User: The target is a DUF985 domain-containing protein from Flavobacteriales.

Target sequence: MNKAEYWIDKLQLLPHPEGGWYKEVYRSEEEIQNDSLPHGFKGSRSYMTSIYFLLGKKDISRFHILGSDEIWYYNQGCSCTIHMIDKAGNYSNATAGPEGEMQVIIPNNTYFAAEVNPSKEADFILVSCAVAPGFDFQDFRLVEQQELEALCPTQRELISRFT

Starting minibinder: MTEEMKKLVEEIKKEASKEAESEKEREESKEAYKLVEEFEKNSEDEDKAVDIFNKLYRLAQDMANKSLQPLVMKLIIAFVKSRQ

In silico complex, binder last:
Amino acid sequence: MNKAEYWIDKLQLLPHPEGGWYKEVYRSEEEIQNDSLPHGFKGSRSYMTSIYFLLGKKDISRFHILGSDEIWYYNQGCSCTIHMIDKAGNYSNATAGPEGEMQVIIPNNTYFAAEVNPSKEADFILVSCAVAPGFDFQDFRLVEQQELEALCPTQRELISRFT
Amino acid sequence: MTEEMKKLVEEIKKEASKEAESEKEREESKEAYKLVEEFEKNSEDEDKAVDIFNKLYRLAQDMANKSLQPLVMKLIIAFVKSRQ
């Protein structure tokens, strides 16, 4: 099993604002004009984007939200837990990797965070993340602890760990 | 702009002003400098700032200048944190 540093170097991964490491490998050149996008998008968007994303042993993905759907496709390493809180304040989770799903769907407008579940074989996860409509900083927001606690008060301890 | 972002903008300008070792690095430096200047002029306009940071994000992905690339990424991270 390769180490996280192997993939960071091989794929030329960069630090991501949410935590972890990433590299964008595809962005559609064609765009959907704003009047053909769902309400809530400002401006046009590419059809989709795809990145590599890596979480190492001590990395977390902090709670964030997008206006787009996102699918995590397992590539390598240990499993990870994806924590989700929807706009109604309902908590759920999913596991990506050998101990869970090969693909995990994160619906649009869902707050989500992630952590690795280290094993004897690996202490990092490498996934590919597809985002449609494509990633744009206009849509991306790290979420404050107080906002999430107000929305989902039953998960205060979890929220504290991932904000 | 936060104080962290102001400092990073100045560091990027200094690094981008150094002699480039290749044409690709020269173009990267010119673009990075231009984008941080635009950010300075438009930091109060959220839509323009986001547009500029989408461009900085794209520039950083394949940047050959390995001294400049981490500074650009630090600025992007600082920007995202300022929007929480």
């Amino acid at each position: 099993m390769n180490k996280a540093e192997y993939w960071i170097d091989k794929l030329q991964l960069l630090p991501h604002p949410e935590g972890g490491w990433y590299k964008e490998v595809y962005r559609s050149e064609e765009e959907i004009q704003n009047d053909s996008l769902p309400h809530g998008f400002k401006g046009s968007r590419s059809y989709m984007t795809s990145i590599y994303f890596l979480l190492g042993k001590k990395d977390i993905s902090r709670f964030h939200i997008l206006g787009s759907d996102e699918i995590w496709y397992y590539n390598q390493g240990c499993s990870c837990t994806i924590h989700m809180i929807d706009k109604a304040g309902n908590y759920s989770n999913a596991t990506a990797g050998p101990e869970g799903e090969m693909q995990v769907i994160i619906p649009n407008n869902t707050y989500f965070a992630a952590e690795v579940n280290p094993s004897k074989e690996a202490d990092f996860i490498l996934v590919s993340c597809a985002v449609a409509p494509g990633f744009d900083f206009q849509d991306f927001r790290l979420v404050e602890q107080q906002e999430l606690e107000a929305l989902c008060p039953t998960q205060r301890e979890l929220i504290s760990r991932f904000t | 702009m936060t104080e962290e972002m102001k400092k990073l903008v100045e560091e990027i300008k200094k690094e981008a002003s150094k002699e480039a070792e290749s044409e690709k690095e020269r173009e990267e430096s010119k673009e990075a400098y231009k984008l941080v200047e635009e950010f300075e002029k438009n930091s109060e306009d959220e839509d323009k700032a986001v547009d500029i940071f989408n461009k900085l994000y794209r520039l950083a992905q394949d940047m050959a200048n390995k001294s400049l690339q981490p500074l650009v990424m630090k600025l992007i991270i600082a920007f995202v944190k300022s929007r929480q």

All structures and binding outcomes here are computed predictions, not measurements. How do the binder replacements Met73Leu and Gln84Trp fare in the first round?

Model: The calculation disfavors them. Leu73 keeps methionine's contact with target Leu14 but no longer reaches Tyr22, and packing elsewhere against target Lys42 and Leu14 is lost. These losses may outweigh Trp84's new contact with target Arg141 and hydrogen bond to the Leu142 backbone. The starting design remains the baseline.

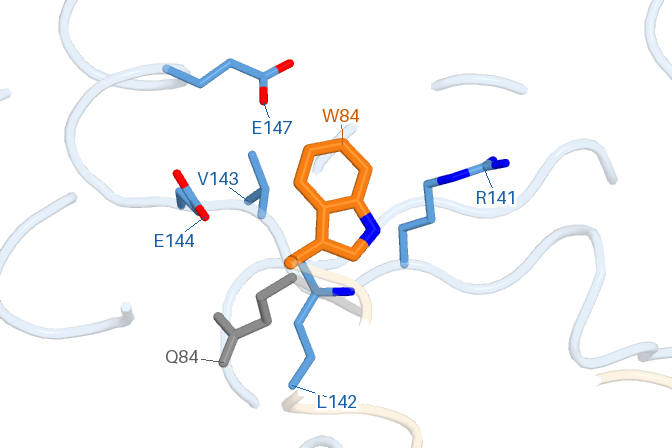
Gln84Trp beside target Arg141, Leu142, Val143, Glu144 and Glu147, with the old side chain gray, the new orange and target residues blue. Each close-up shows one of several predicted models, with close polar atoms joined by dashes; a bond that most other predictions lack is treated as absent in the text.

User: What about Gln61Ala with Val80Ile?

Model: The predicted effect is negative. Alanine gives up glutamine's packing and hydrogen bonds with target Tyr22 and Glu24. That is a plausible cause, though Ile80, which keeps valine's partners, may contribute.

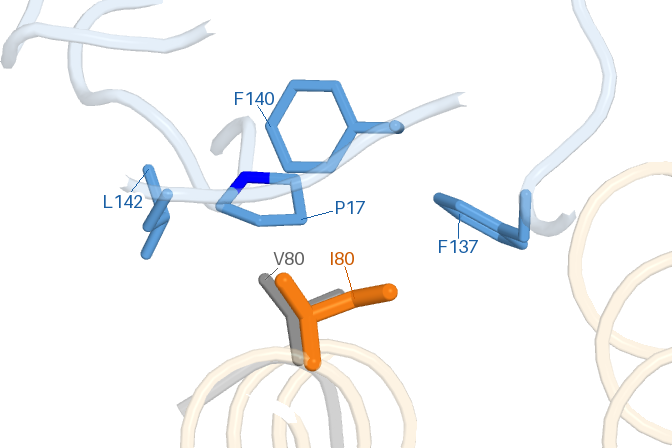
Val80Ile among target Pro17, Phe137, Phe140 and Leu142.

User: And Ala60Ile with Arg83Ala?

Model: The pair is disfavored. Ile60 rests against target Leu14, which alanine only grazed, but Ala83 cannot supply arginine's hydrogen bond to the target Phe137 backbone, perhaps the more valuable contact.

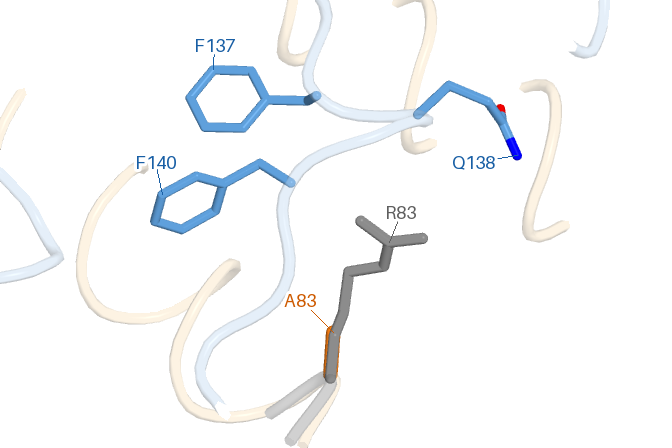
Arg83Ala near target Phe137, Gln138 and Phe140.

User: What do Phe53Asp and Asn54Ala do?

Model: They are strongly disfavored. Binder Asn54 hydrogen bonds to target Asp136 and the Phe137 backbone, and alanine can do neither. Asp53 also puts a charge near that phenylalanine's nonpolar ring. A new salt bridge from binder Arg58 to target Asp136 apparently cannot compensate.

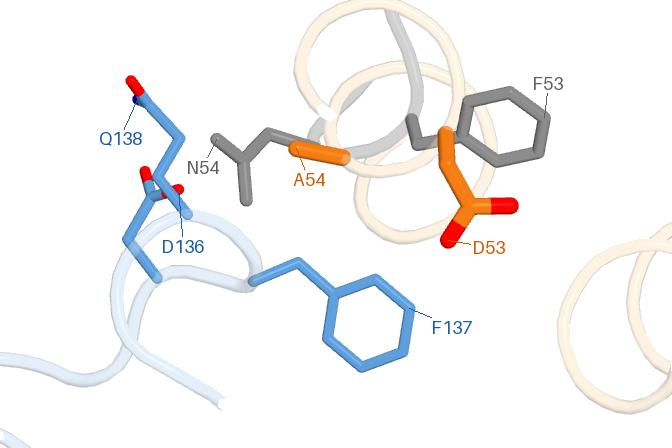
Asn54Ala and Phe53Asp beside target Asp136, Phe137 and Gln138.

User: How about Asn54Tyr with Gln84Arg?

Model: The predicted effect is large and negative. Tyr54 trades both of asparagine's hydrogen bonds for one to target Arg27, and binder Gln61 and Arg83 each lose a bond to the target backbone. Arg84 still touches target Leu142, so the bulky ring is the likelier cause.

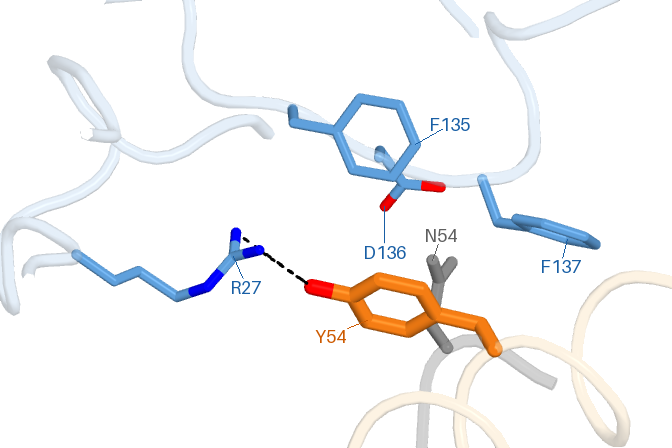
Asn54Tyr among target Arg27, Phe135, Asp136 and Phe137.

User: Val50Asp and Arg83Lys?

Model: This round is disfavored. Lys83 preserves the bond to the target Phe137 backbone, while Asp50 loses valine's packing on that residue. A carboxylate probably suits its aromatic ring poorly.

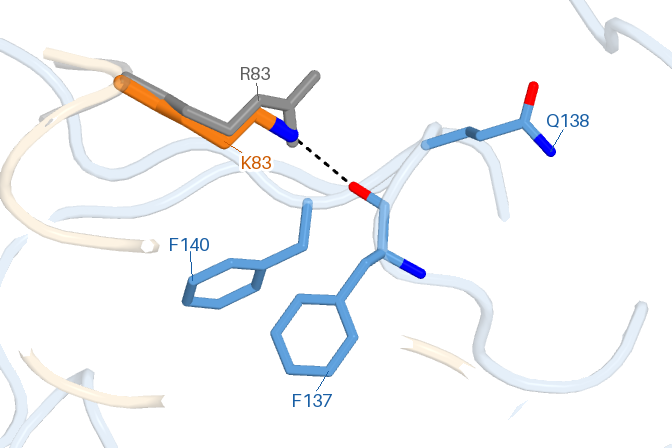
Arg83Lys near target Phe137, Gln138 and Phe140.

User: What happens with Arg58Lys and Val80Glu?

Model: The calculation strongly disfavors them. Lys58 keeps a positive charge beside target Arg27, changing little. Glu80 loses target Leu142 and brings a charge against Pro17, Phe137 and Phe140, where shedding water is probably costly.

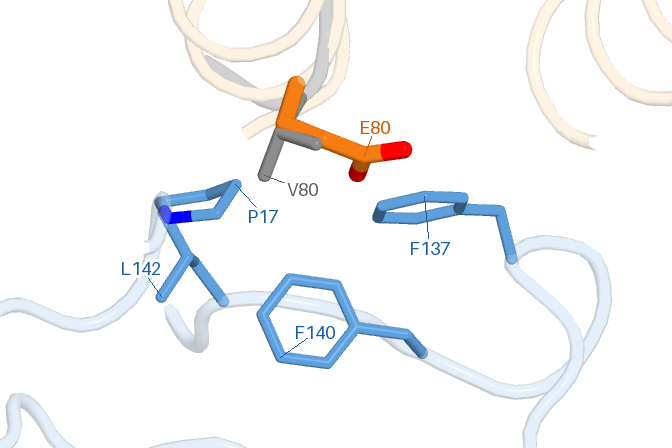
Val80Glu among target Pro17, Phe137, Phe140 and Leu142.

User: And Phe53Tyr with Arg58Leu?

Model: The computed effect is negative. Leu58 removes the like charge near target Arg27 while staying in contact, and Tyr53 only brushes target Phe137, as phenylalanine did. Binder Asp47 loses packing against target Lys42, but the contacts offer no clear explanation.

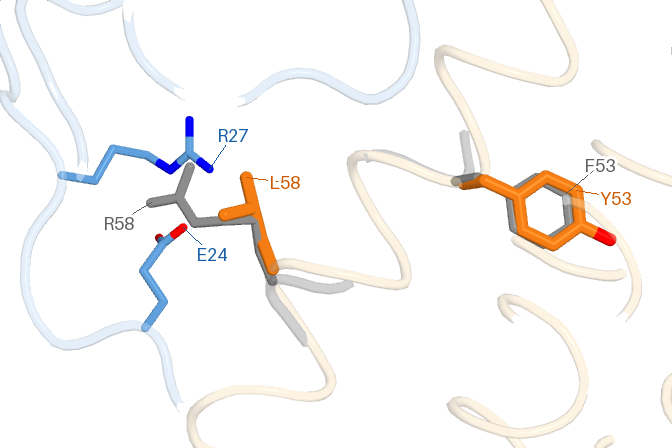
Arg58Leu and Phe53Tyr with target Glu24 and Arg27.

User: What about Arg58Glu and Ile77Val?

Model: They are disfavored. Despite its opposite charge, Glu58 forms no lasting contact with target Arg27. The shorter Val77 keeps target Pro17 but loses Pro15, so both positions give up packing.

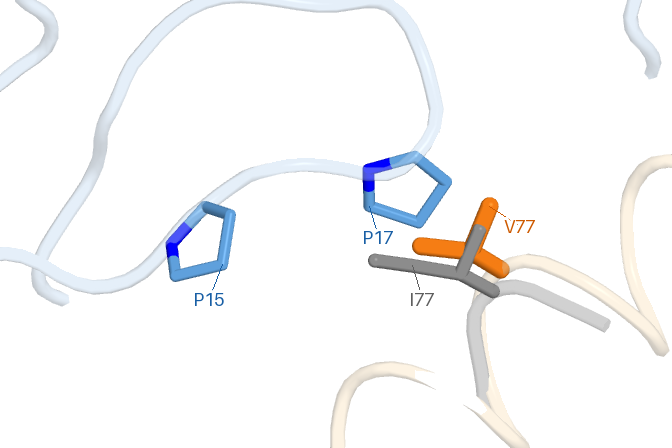
Ile77Val beside target Pro15 and Pro17.

User: How do Met73Phe and Val80Ile fare?

Model: Their predicted effect is strongly negative. Both positions keep their partners, but binder Gln61 loses its hydrogen bond to target Tyr22. The added bulk may disturb the fit around that tyrosine.

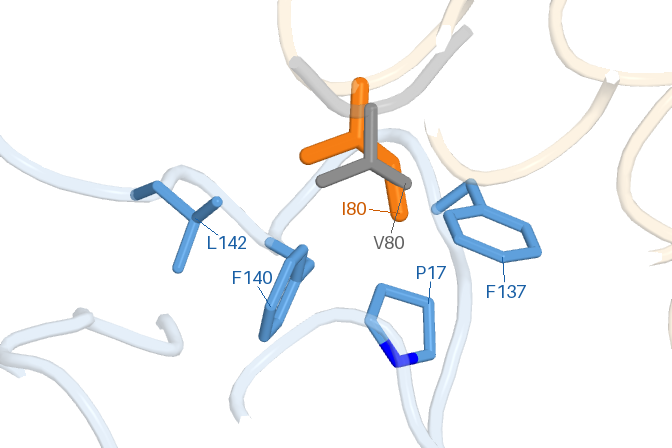
Val80Ile with target Pro17, Phe137, Phe140 and Leu142.

User: Asp47Ser with Phe53Tyr?

Model: The pair is heavily disfavored. Serine loses aspartate's salt bridge to target Lys42 and hydrogen bond to Gln138. That seems the likelier cause, since Tyr53 hardly meets the target, although neither replacement is tested alone.

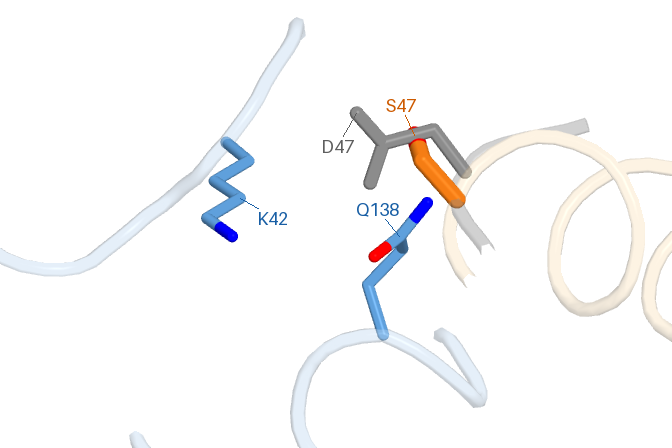
Asp47Ser near target Lys42 and Gln138.

User: What do Arg58Ala and Val80Gln do?

Model: They have a large negative predicted effect. Ala58 no longer reaches target Arg27, and Gln80 loses target Leu142. Together with the glutamate round, this suggests that the patch around binder position 80 dislikes polar groups, charged or not.

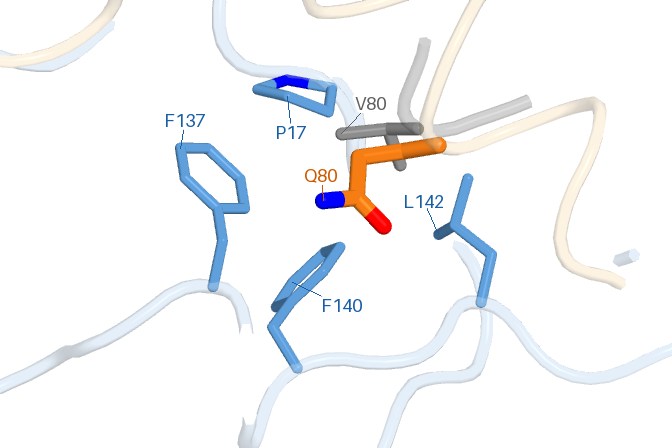
Val80Gln among target Pro17, Phe137, Phe140 and Leu142.

User: And Glu28Asp with Pro70Met?

Model: The calculation favors them, and they enter the baseline. Met70 lies against target Pro15, whereas proline had no stable contact, and position 28 stays off the interface. The added nonpolar contact plausibly explains the gain, even though binder Asp47 loses packing against target Lys42.

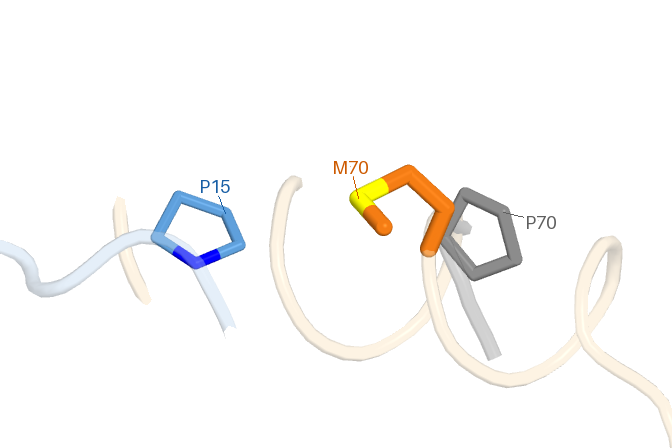
Pro70Met beside target Pro15.

User: On that baseline, what about Val50Ile and Phe53Met?

Model: The predicted effect is about neutral, so neither is kept. Ile50 covers target Phe137 and Gln138 as valine did, and Met53 remains marginal. Binder Ile77 picks up target His16 without evident benefit.

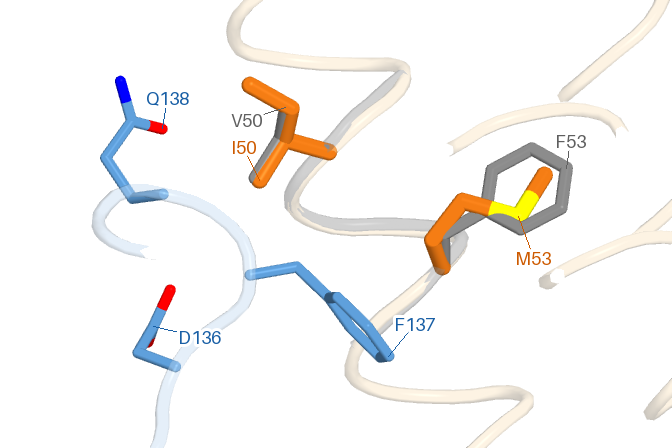
Val50Ile and Phe53Met near target Asp136, Phe137 and Gln138.

User: Asn54Glu and Arg83Tyr?

Model: These are disfavored. Glu54 keeps the bond to the target Phe137 backbone, but sets a like charge beside Asp136 where there was a hydrogen bond. Tyr83 loses arginine's backbone bond. Packing around target Phe137 rearranges, and binder Arg58 gains a salt bridge to target Asp136, apparently too little to compensate.

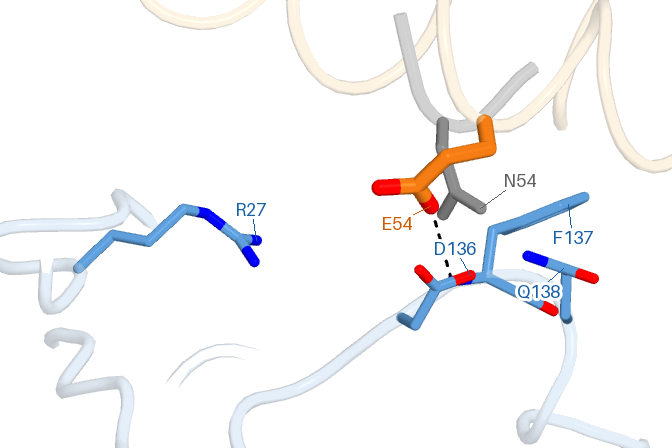
Asn54Glu among target Arg27, Asp136, Phe137 and Gln138.

User: How about Ile76Trp with Val80Ile?

Model: The computed effect is negative. Trp76 adds target Phe135 and Phe140 to its contacts, but Ile80 loses target Pro17 and Phe137. Binder Tyr57 leaves target Tyr22 and Phe135, and binder Gln61 swaps its bond to Tyr22 for one to target Glu24. The large indole may displace its neighbors.

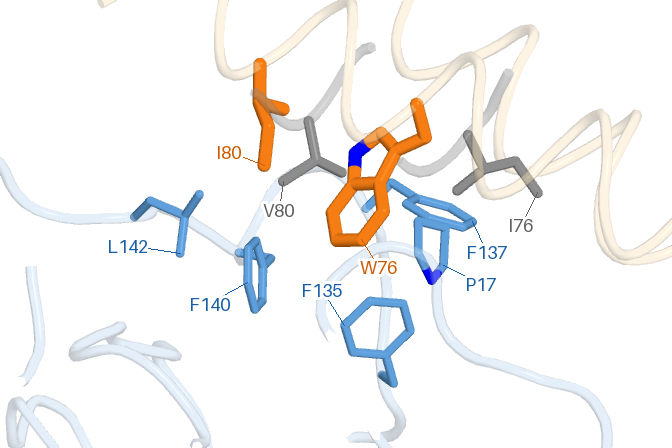
Val80Ile and Ile76Trp among target Pro17, Phe135, Phe137, Phe140 and Leu142.

User: What happens with Asp62Asn and Met73Ala?

Model: They are favored and carried forward. Asn62 makes a hydrogen bond to target Lys23 in place of a salt bridge, and Ala73 keeps target Pro15 while losing Leu14 and Tyr22. Those losses do not explain a gain. Possibly the helices settle differently, since binder Tyr57 now meets target Glu24 and binder Ile77 meets target His16.

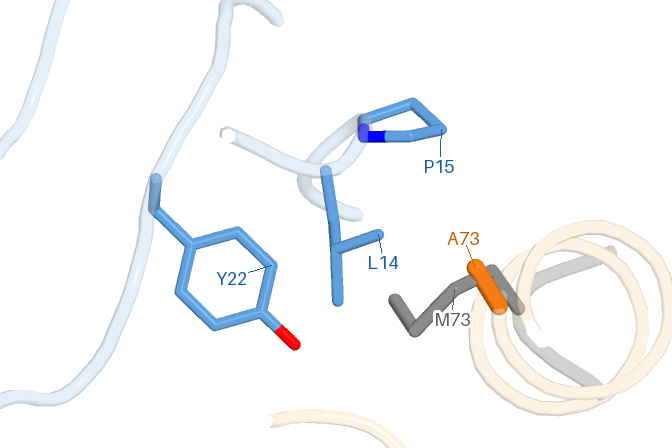
Met73Ala near target Leu14, Pro15 and Tyr22.

User: And Ala60Val with Phe79Trp?

Model: The predicted effect is positive, and both join the baseline. Val60 turns a glancing contact with target Leu14 into packing. Trp79 reaches target Phe137, which phenylalanine did not, and binder Phe53 now settles against it too. Extra nonpolar burial at either site could be responsible.

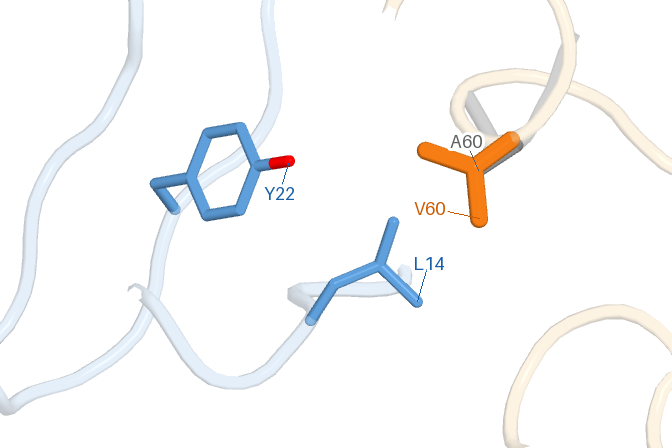
Ala60Val beside target Leu14 and Tyr22.

User: Which design is best overall?

Model: The one carrying Glu28Asp, Ala60Val, Asp62Asn, Pro70Met, Met73Ala and Phe79Trp. The calculation strongly favors it over the start, and its interface is confidently predicted.

Final sequence: MTEEMKKLVEEIKKEASKEAESEKEREDSKEAYKLVEEFEKNSEDEDKAVDIFNKLYRLVQNMANKSLQMLVAKLIIAWVKSRQ

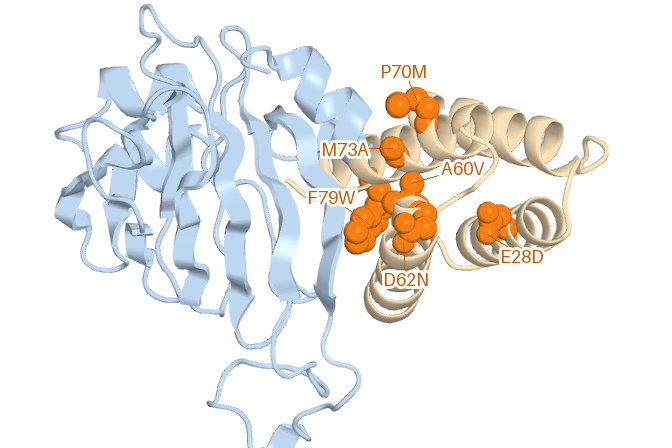
The final complex, with the target pale blue, the binder pale orange and side chains that differ from the start as orange spheres.

User: What does this target want from a binder?

Model: The predictions favor nonpolar cover for two neighboring patches, though paired replacements make each position's role an inference. Target Phe137 is surrounded by binder Val50, Phe53, Tyr57, Ile76, Trp79 and Val80. The target stretch from Leu14 to Pro17 takes binder Val60, Met70, Ile77 and a small Ala73.

They also favor keeping well-placed polar groups on the binder: an acid at 47 for target Lys42, a short amide at 54 for target Asp136 and the Phe137 backbone, glutamine at 61 for target Tyr22 and Glu24, a hydrogen-bond partner at 62 for target Lys23, and a donor such as arginine at 83 for the target backbone.

They argue against replacing binder Asn54, putting acids at 50 or 53, or putting polar groups at 80, where even isoleucine appears only in disfavored pairs. Large rings at 73 or 76 look risky. Every pair replacing binder Arg58 is disfavored too, so removing its apparent repulsion with target Arg27 offers no easy predicted gain.